The target is the RteC protein from Sphingobacterium.

Target sequence: MNGILALQLSFDLMIYDVHKVDYDPIKEIEAFWNHYVLDTISAHILQLLSTYLNGGLGENRLLKDEEMQEFATALYRVLIAYCIANHRNIDLRKMQLSAQAEERIGKELELSRKVAEFFGRLSK

Starting antibody Fv, with its heavy chain (HC) and light chain (LC) each numbered sequentially: VH: QVQLVQSGAEVKKPGASVKVSCKASGYDFRYNSLNWMRQAPGQGLEWMGKISPITLLPTYADKFQGRVTFTLDTSISTAYMELSRLRSDDTAVYYCARTRIIGYYFIIDYWGQGTLVTVSS VL: DVVMTQSPLSLPVTLGQPASISCRSSQSLIDVQGSSKLHWYLQKPGQSPQLLIYLASKRASGVPDRFSGSGSGTDFTLKISRVEAEDVGVYYCMQSYTNPDTFGQGTKLEIK

Co-folded model of the target and the binder:
């Protein structure tokens, strides 16, 4: 296994891909959110943090190693796309997510808003 | 509509190699890993491994490590499995199948039609 | 490798009667979220496998509600409340908790 070396090369090549004529940051961002949801991302990040704090992967892990590599790669790819969109002043309101992705994001945002309002009332 | 269309049946001699293709349509090929399984005649299913279009990295079951190679051509939404140094016990139907994320989980949810590879002297 | 053991291996059933298939894993399949990474597939005669149940109990899209899955950890059950002619085929459980993914031996369901 030299998976880390292959990922390192893949990461370098992703930056260079932004100069291709057909590179479209909006399509990269759409693909990411059509694939991942906020709750999924937080669970994956928590698994990485737990592994670091506990000195290794436990038996009850959420993702296999290659699934976590896939997540980390996708996260870096979308970060690049956001950076390029901002640099080129691309209007992100032009995104067209799948109906499923729109629904998932909307539900997560609505739940978080209700929780924030509830705790805001308690502190007043 | 999701489709995984595999190449046609092959007859090979021991020691040869075979390359099976799997062409995907109806979904975003860039975000769904493809698995390869096989099923010997009259027997059950065996996972051979998978390849991620996101990382471009294959994962091989240990049994096939060193004999199998998975590749992708994303421009035509096609995956390939090449098995070398064929033996008679490699005679099987070979399947590709996509992995889809449902919630937190990677689920194999759609299979190609299968490709019969016969290895005989 | 995780060994998946199905029983029975052959299951003749009268149309309209219930059927039950057992699957046992050599180790627990529960993850940190409490889900069991155990899935059920049906391979109808002459066809490729199709997903029936994922994560032990969740029905895949388009799967009739006469199919249900239960169990957790190491012991899992697939039930068909009333067997229909179209249910004939070989049923496989599969674990995806650790590589390599592994399948049970299969249970051939036939109509008496």
């Amino acid at each position: 296994m030299n998976g880390i070396l292959a990922l390192q090369l893949s990461f370098d090549l992703m930056i260079y891909d932004v100069h291709k004529v057909d590179y479209d940051p909006i399509k990269e961002i759409e693909a990411f959110w059509n694939h991942y949801v906020l709750d999924t991302i937080s669970a994956h990040i928590l698994q990485l943090l737990s592994t670091y704090l506990n000195g290794g992967l436990g038996e009850n892990r959420l993702l296999k190693d290659e699934e976590m590599q896939e997540f980390a790669t996708a996260l870096y790819r979308v970060l690049i796309a956001y950076c390029i969109a901002n640099h080129r002043n691309i209007d992100l309101r032009k995104m067209q997510l799948s109906a499923q992705a729109e629904e998932r994001i909307g539900k997560e945002l609505e739940l978080s808003r209700k929780v924030a309002e509830f705790f805001g009332r308690l502190s007043k | 509509q999701v489709q995984l269309v595999q190449s046609g049946a092959e007859v090979k001699k021991p020691g040869a190699s075979v390359k099976v293709s799997c062409k995907a349509s109806g979904y975003d090929f860039r975000y769904n890993s493809l698995n390869w399984m096989r099923q010997a005649p009259g027997q059950g299913l065996e996972w051979m491994g998978k390849i991620s279009p996101i990382t471009l990295l294959p994962t091989y079951a240990d049994k096939f490590q060193g004999r199998v190679t998975f590749t992708l051509d994303t421009s035509i939404s096609t995956a390939y499995m090449e098995l070398s140094r064929l033996r008679s016990d490699d005679t099987a139907v070979y399947y590709c199948a996509r992995t889809r994320i449902i919630g937190y989980y990677f689920i194999i949810d759609y299979w190609g039609q299968g490709t019969l590879v016969t290895v005989s002297s | 490798d995780v060994v998946m053991t199905q029983s029975p291996l052959s299951l003749p059933v009268t149309l309209g009667q219930p059927a039950s298939i057992s699957c046992r894993s050599s180790q627990s399949l529960i993850d940190v979220q409490g889900s069991s990474k155990l899935h059920w597939y049906l391979q109808k005669p002459g066809q490729s496998p199709q997903l029936l149940i994922y994560l032990a109990s969740k029905r895949a899209s388009g799967v009739p509600d006469r199919f249900s899955g239960s169990g957790s950890g190491t012991d899992f059950t697939l039930k068909i409340s009333r067997v229909e002619a179209e249910d004939v085929g070989v049923y496989y459980c599969m674990q995806s908790y650790t590589n390599p993914d592994t399948f049970g031996q299969g249970t051939k369901l036939e109509i008496k």

All structures and effects on binding described here are computed predictions, not laboratory measurements.

The first step changes LC isoleucine 30 to valine, and the variant scores level with the starting design. Either side chain at this CDR-L1 position only grazes target Asn60, so the methyl group's worth of bulk that is removed probably contributes little.

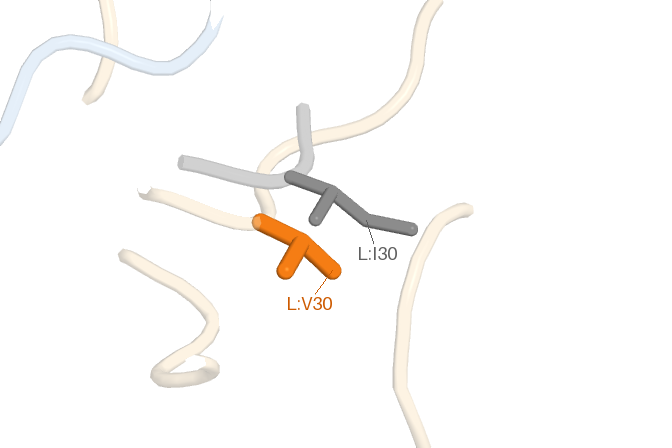
LC isoleucine 30 to valine, with the old side chain in gray and the new one in orange; target residues, blue in the close-ups, are too distant to appear here. In every panel, a dashed line is a polar contact in that particular model; the text follows the consensus of the predictions, so the two can differ.

With HC isoleucine 101 to leucine, in CDR-H3, the modelled interface improves. Isoleucine rests against target His35 and Tyr36, while leucine keeps those contacts and also reaches Thr40 and His44. Nearby, HC Tyr31 gains contact with target Tyr36, and HC Phe106 with target His44. Leucine branches farther from the backbone, which may fit the same hydrophobic volume more comfortably against this helical surface. The variant becomes the running best.

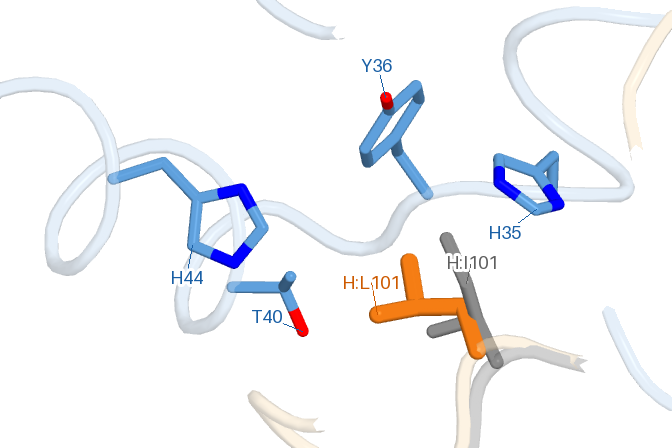
HC isoleucine 101 to leucine, with target His35, Tyr36, Thr40 and His44.

On this new background, LC isoleucine 30 to valine leaves the prediction essentially unchanged. Both residues again lie at the fringe of target Asn60, and isoleucine stays.

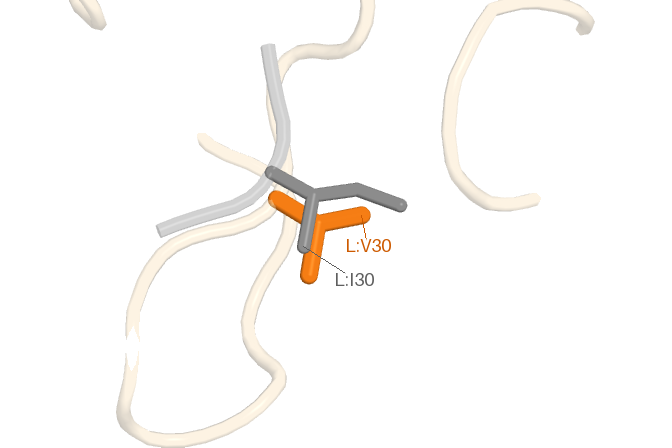
LC isoleucine 30 to valine, with no target residue near enough to draw.

Changing LC tyrosine 97 to leucine, in CDR-L3, gives a comparable predicted binder. Leucine preserves the contact with target Asn60 but cannot make tyrosine's hydrogen bonds to its side chain and backbone. A new hydrogen bond from the LC Ile30 backbone to target Asn60, and contact between LC Val32 and target Arg61, may offset the loss. The substitution is not kept.

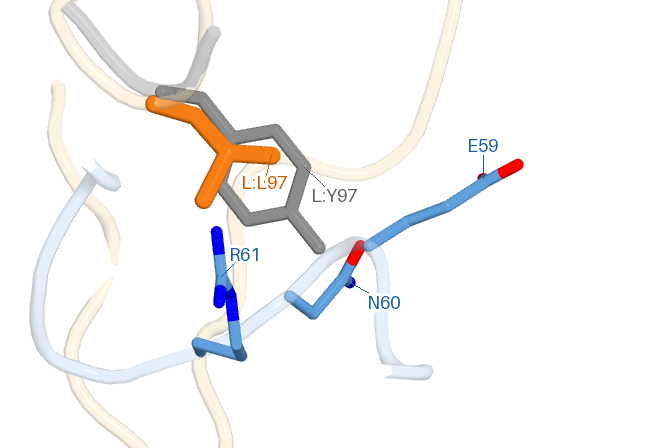
LC tyrosine 97 to leucine, beside target Glu59, Asn60 and Arg61.

The next step, HC tyrosine 104 to methionine, comes out about even with the running best. The CDR-H3 tyrosine hydrogen-bonds to target Asp39 and lies against Asp39, Thr40, Ala43 and Leu62. Methionine gives up Asp39 but holds the other contacts, and its backbone hydrogen-bonds to target His44. A flexible nonpolar chain apparently covers this patch about as well as the ring, and tyrosine remains in place.

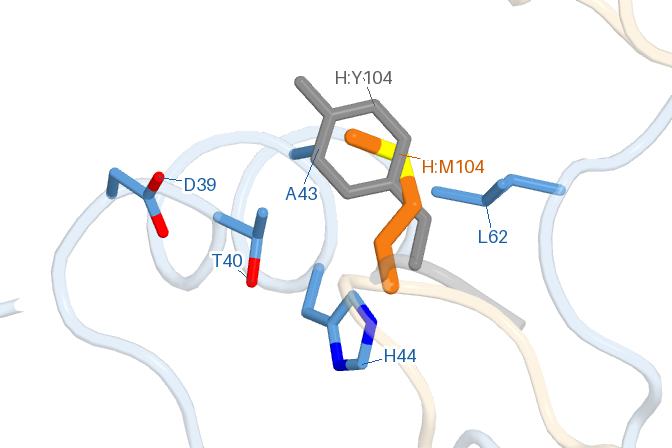
HC tyrosine 104 to methionine, among target Asp39, Thr40, Ala43, His44 and Leu62.

HC phenylalanine 106 to tyrosine scores above the running best and is carried forward. Both rings sit in CDR-H3 against target His44, Leu63 and Glu67. Elsewhere, HC Ser52 loses close packing with target Glu70, HC Thr55 loses contact with target Gln69, and LC Tyr97 loses its hydrogen bond to the target Asn60 side chain. A hydroxyl may suit the partly polar surroundings, but the contacts do not account for the gain.

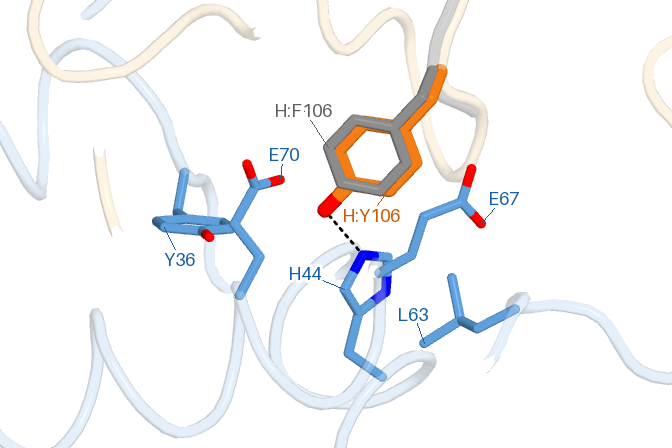
HC phenylalanine 106 to tyrosine, with target Tyr36, His44, Leu63, Glu67 and Glu70.

With HC Tyr106 present, LC isoleucine 30 to valine makes no appreciable difference to the prediction and is set aside. The position remains marginal to target Asn60. Its neighbour LC Val32 loses contact with target Leu62, at no evident cost.

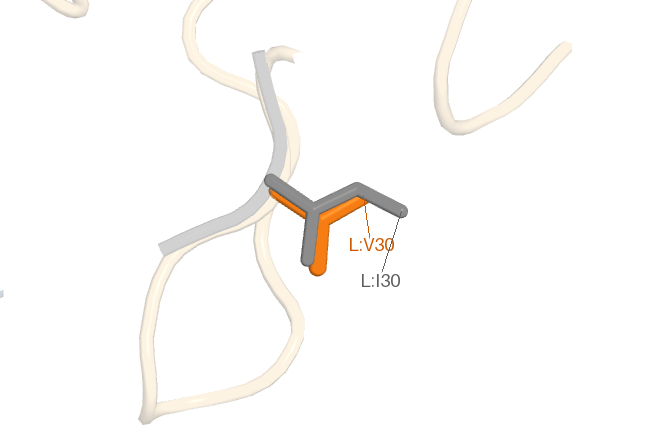
LC isoleucine 30 to valine, with no target residue in drawing range.

LC tyrosine 97 to leucine, made on the same background, scores on a par with the running best. Hydrogen bonds to the backbone of target Glu59 and Asn60 disappear, as does the contact between LC Asp31 and target Leu62. In possible compensation, the LC Ile30 backbone again bonds to target Asn60 and LC Val32 meets target Arg61. Tyrosine is retained.

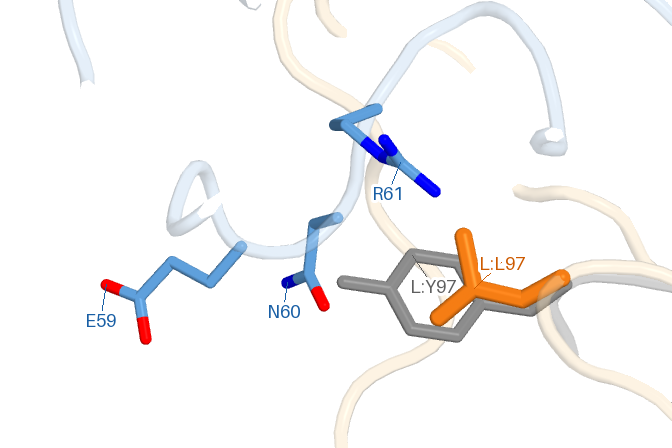
LC tyrosine 97 to leucine, shown with target Glu59, Asn60 and Arg61.

When the substitution is LC aspartate 101 to tyrosine, the modelled interface deteriorates sharply. The CDR-L3 aspartate forms a salt bridge with target Lys64, whereas the neutral, bulky tyrosine only brushes Lys64 and Glu67. LC Asn99 also loses its hydrogen bond to target Lys64, and that lysine now lies close to the like charge of LC Lys37. The carboxylate therefore seems both to hold the target lysine and to balance the local positive charge. Aspartate stays.

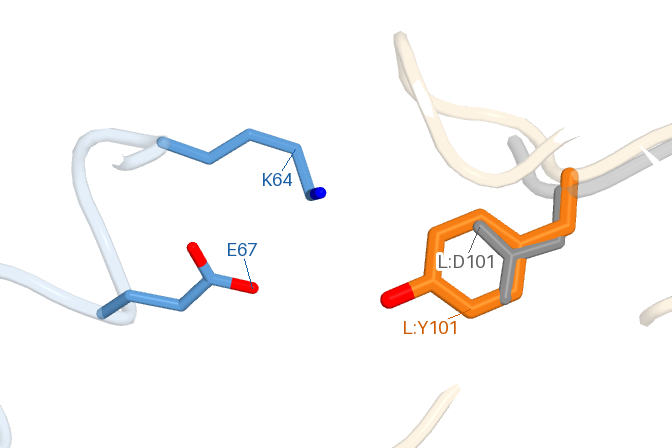
LC aspartate 101 to tyrosine, with target Lys64 and Glu67.

LC glutamine 33 to valine, in CDR-L1, is neutral in the prediction and is not adopted. Glutamine leans on target Leu62, the shorter valine scarcely reaches it, and LC Val32 loses its contact there too. Target Leu62 is also covered by CDR-H3, which may explain the tolerance.

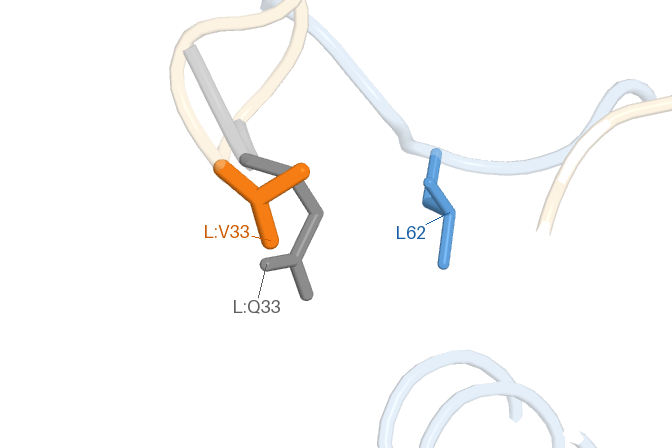
LC glutamine 33 to valine, next to target Leu62.

Reverting HC leucine 101 to isoleucine yields a poorer predicted binder. Here both isomers touch target His35, Tyr36 and Thr40, so the contacts alone do not explain the difference. The result agrees with the earlier comparison at this position, and leucine is kept.

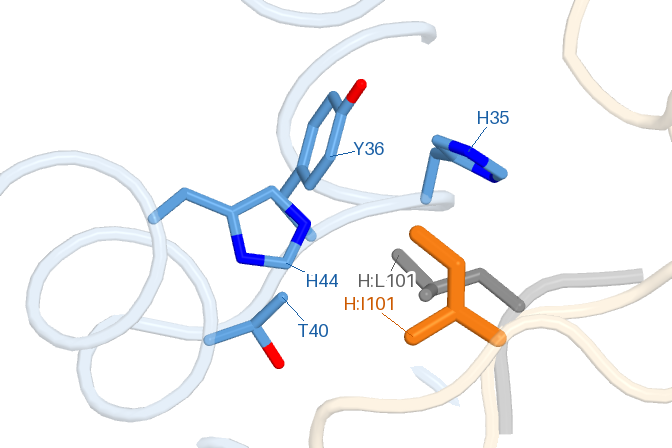
HC leucine 101 to isoleucine, with target His35, Tyr36, Thr40 and His44.

In CDR-H1, HC arginine 30 to valine comes out ahead in the prediction. Arginine makes a salt bridge with target Glu28 but also places its positive charge near target Arg77. Valine does neither and only skims Arg77. CDR-H2 adjusts as well: HC Ser52 and Ile54 exchange hydrogen bonds for packing against target Glu70 and Arg77, respectively, and HC Thr55 regains target Gln69. Relief of repulsion, together with this repacking, may outweigh the lost salt bridge. This variant is the new running best.

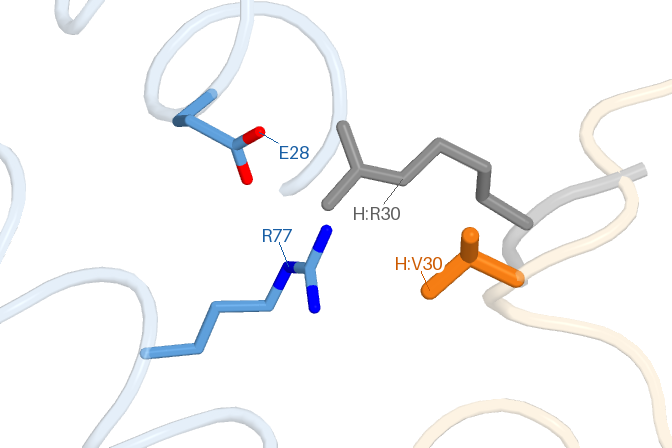
HC arginine 30 to valine, with target Glu28 and Arg77.

Alongside HC Val30, LC tyrosine 97 to leucine scores neither above nor below the running best. Leucine still touches target Asn60 without tyrosine's hydrogen bonds. CDR-L1 again appears to compensate: the LC Ile30 backbone bonds to target Asn60, LC Val32 contacts target Arg61, and LC Lys37 bonds to that arginine's backbone. The running best keeps its tyrosine.

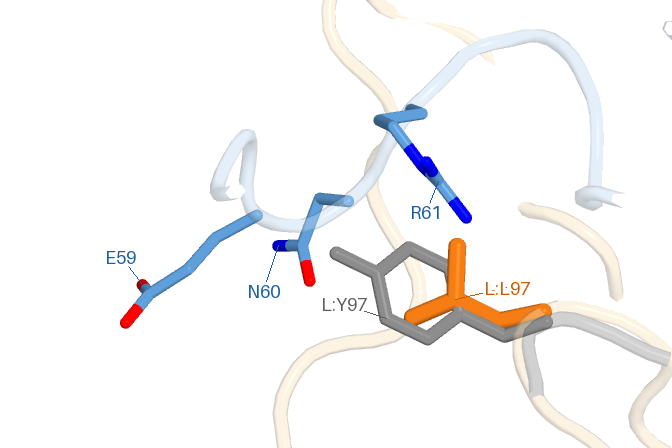
LC tyrosine 97 to leucine, near target Glu59, Asn60 and Arg61.

After HC threonine 55 to leucine, in CDR-H2, the design falls behind in the prediction. Threonine nestles among target Leu7, Gln69, Glu70 and Thr73, with a backbone hydrogen bond to Ser10. Leucine retains only Gln69 and Glu70. Although HC Leu56 picks up target Leu9 and Ser10, HC Ser33 loses its hydrogen bond to target Glu70. The larger side chain probably fits this space poorly and shifts the loop, and the substitution is dropped.

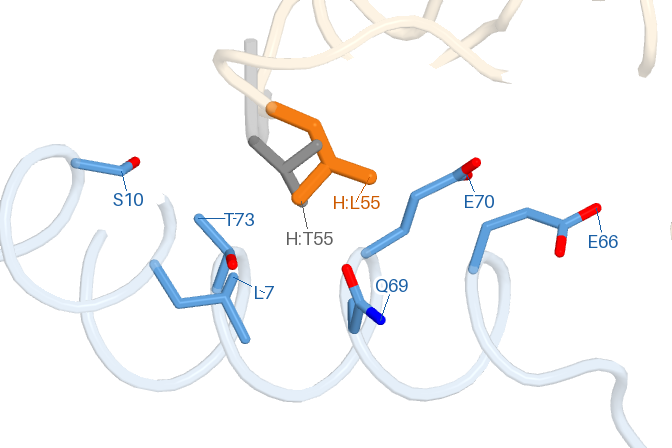
HC threonine 55 to leucine, with target Leu7, Ser10, Glu66, Gln69, Glu70 and Thr73.

HC valine 30 to glutamine scores below the running best, so valine stays. Neither residue makes more than glancing contact with target Arg77. HC Ser52 recovers its hydrogen bond to target Glu70, but HC Ile54 and Thr55 lose their packing against target Arg77 and Gln69, respectively. Since glutamine is also uncharged, valine's advantage seems to go beyond removing a positive charge, perhaps because a compact side chain lets CDR-H2 settle against the target.

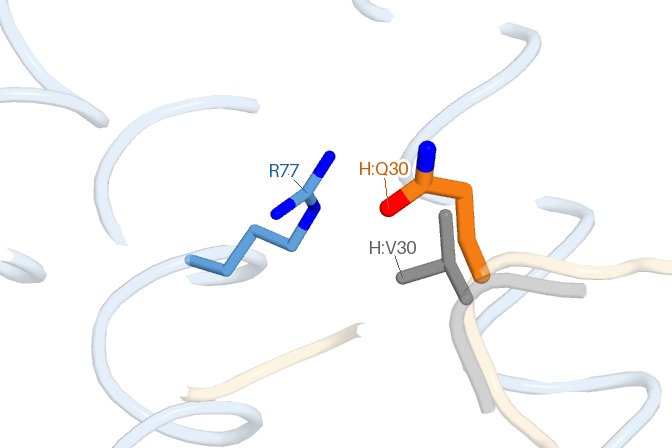
HC valine 30 to glutamine, beside target Arg77.

On the HC Val30 background, HC leucine 101 to isoleucine makes the modelled interface deteriorate. Isoleucine holds target Tyr36 but loses His35 and Thr40, and a new hydrogen bond from HC Tyr106 to target Tyr36 evidently does not make up for it. This supports the inference that leucine's shape better matches the helix, and leucine is retained.

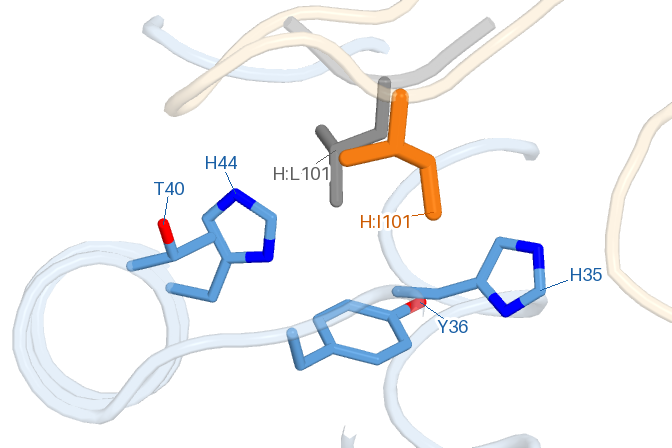
HC leucine 101 to isoleucine, shown with target His35, Tyr36, Thr40 and His44.

The best design overall carries three HC substitutions, arginine 30 to valine, isoleucine 101 to leucine and phenylalanine 106 to tyrosine, with the LC unchanged. It is a far better predicted binder than the starting design, and its interface is modelled with moderate confidence.

Final sequence: VH: QVQLVQSGAEVKKPGASVKVSCKASGYDFVYNSLNWMRQAPGQGLEWMGKISPITLLPTYADKFQGRVTFTLDTSISTAYMELSRLRSDDTAVYYCARTRLIGYYYIIDYWGQGTLVTVSS VL: DVVMTQSPLSLPVTLGQPASISCRSSQSLIDVQGSSKLHWYLQKPGQSPQLLIYLASKRASGVPDRFSGSGSGTDFTLKISRVEAEDVGVYYCMQSYTNPDTFGQGTKLEIK

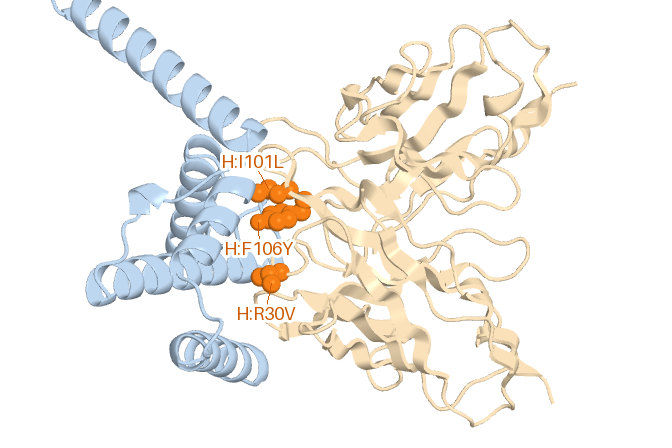
The whole final complex, with the target in pale blue, the binder in pale orange and the side chains that differ from the start as orange spheres.

The predictions favor a binder whose HC loops fit closely against the target's helices while its LC holds the target loop from Asn60 to Lys64. Along target His35 to His44, they prefer leucine to isoleucine at HC 101 and tyrosine to phenylalanine at HC 106, and accept tyrosine or methionine at HC 104. HC Tyr31 also lies on this surface, although no step tests it. Near target Gln69 to Arg77, where HC Ile54 sits, they favor a small residue such as threonine at HC 55 and a compact, uncharged valine at HC 30. On the LC, the clearest preference is for aspartate at 101, paired with target Lys64, whereas LC 30 and 33 tolerate valine and LC 97 tolerates leucine without gain. The predictions disfavor arginine or glutamine at HC 30, the added bulk of leucine at HC 55 and, most strongly, a neutral aromatic ring in place of the LC carboxylate that faces target Lys64.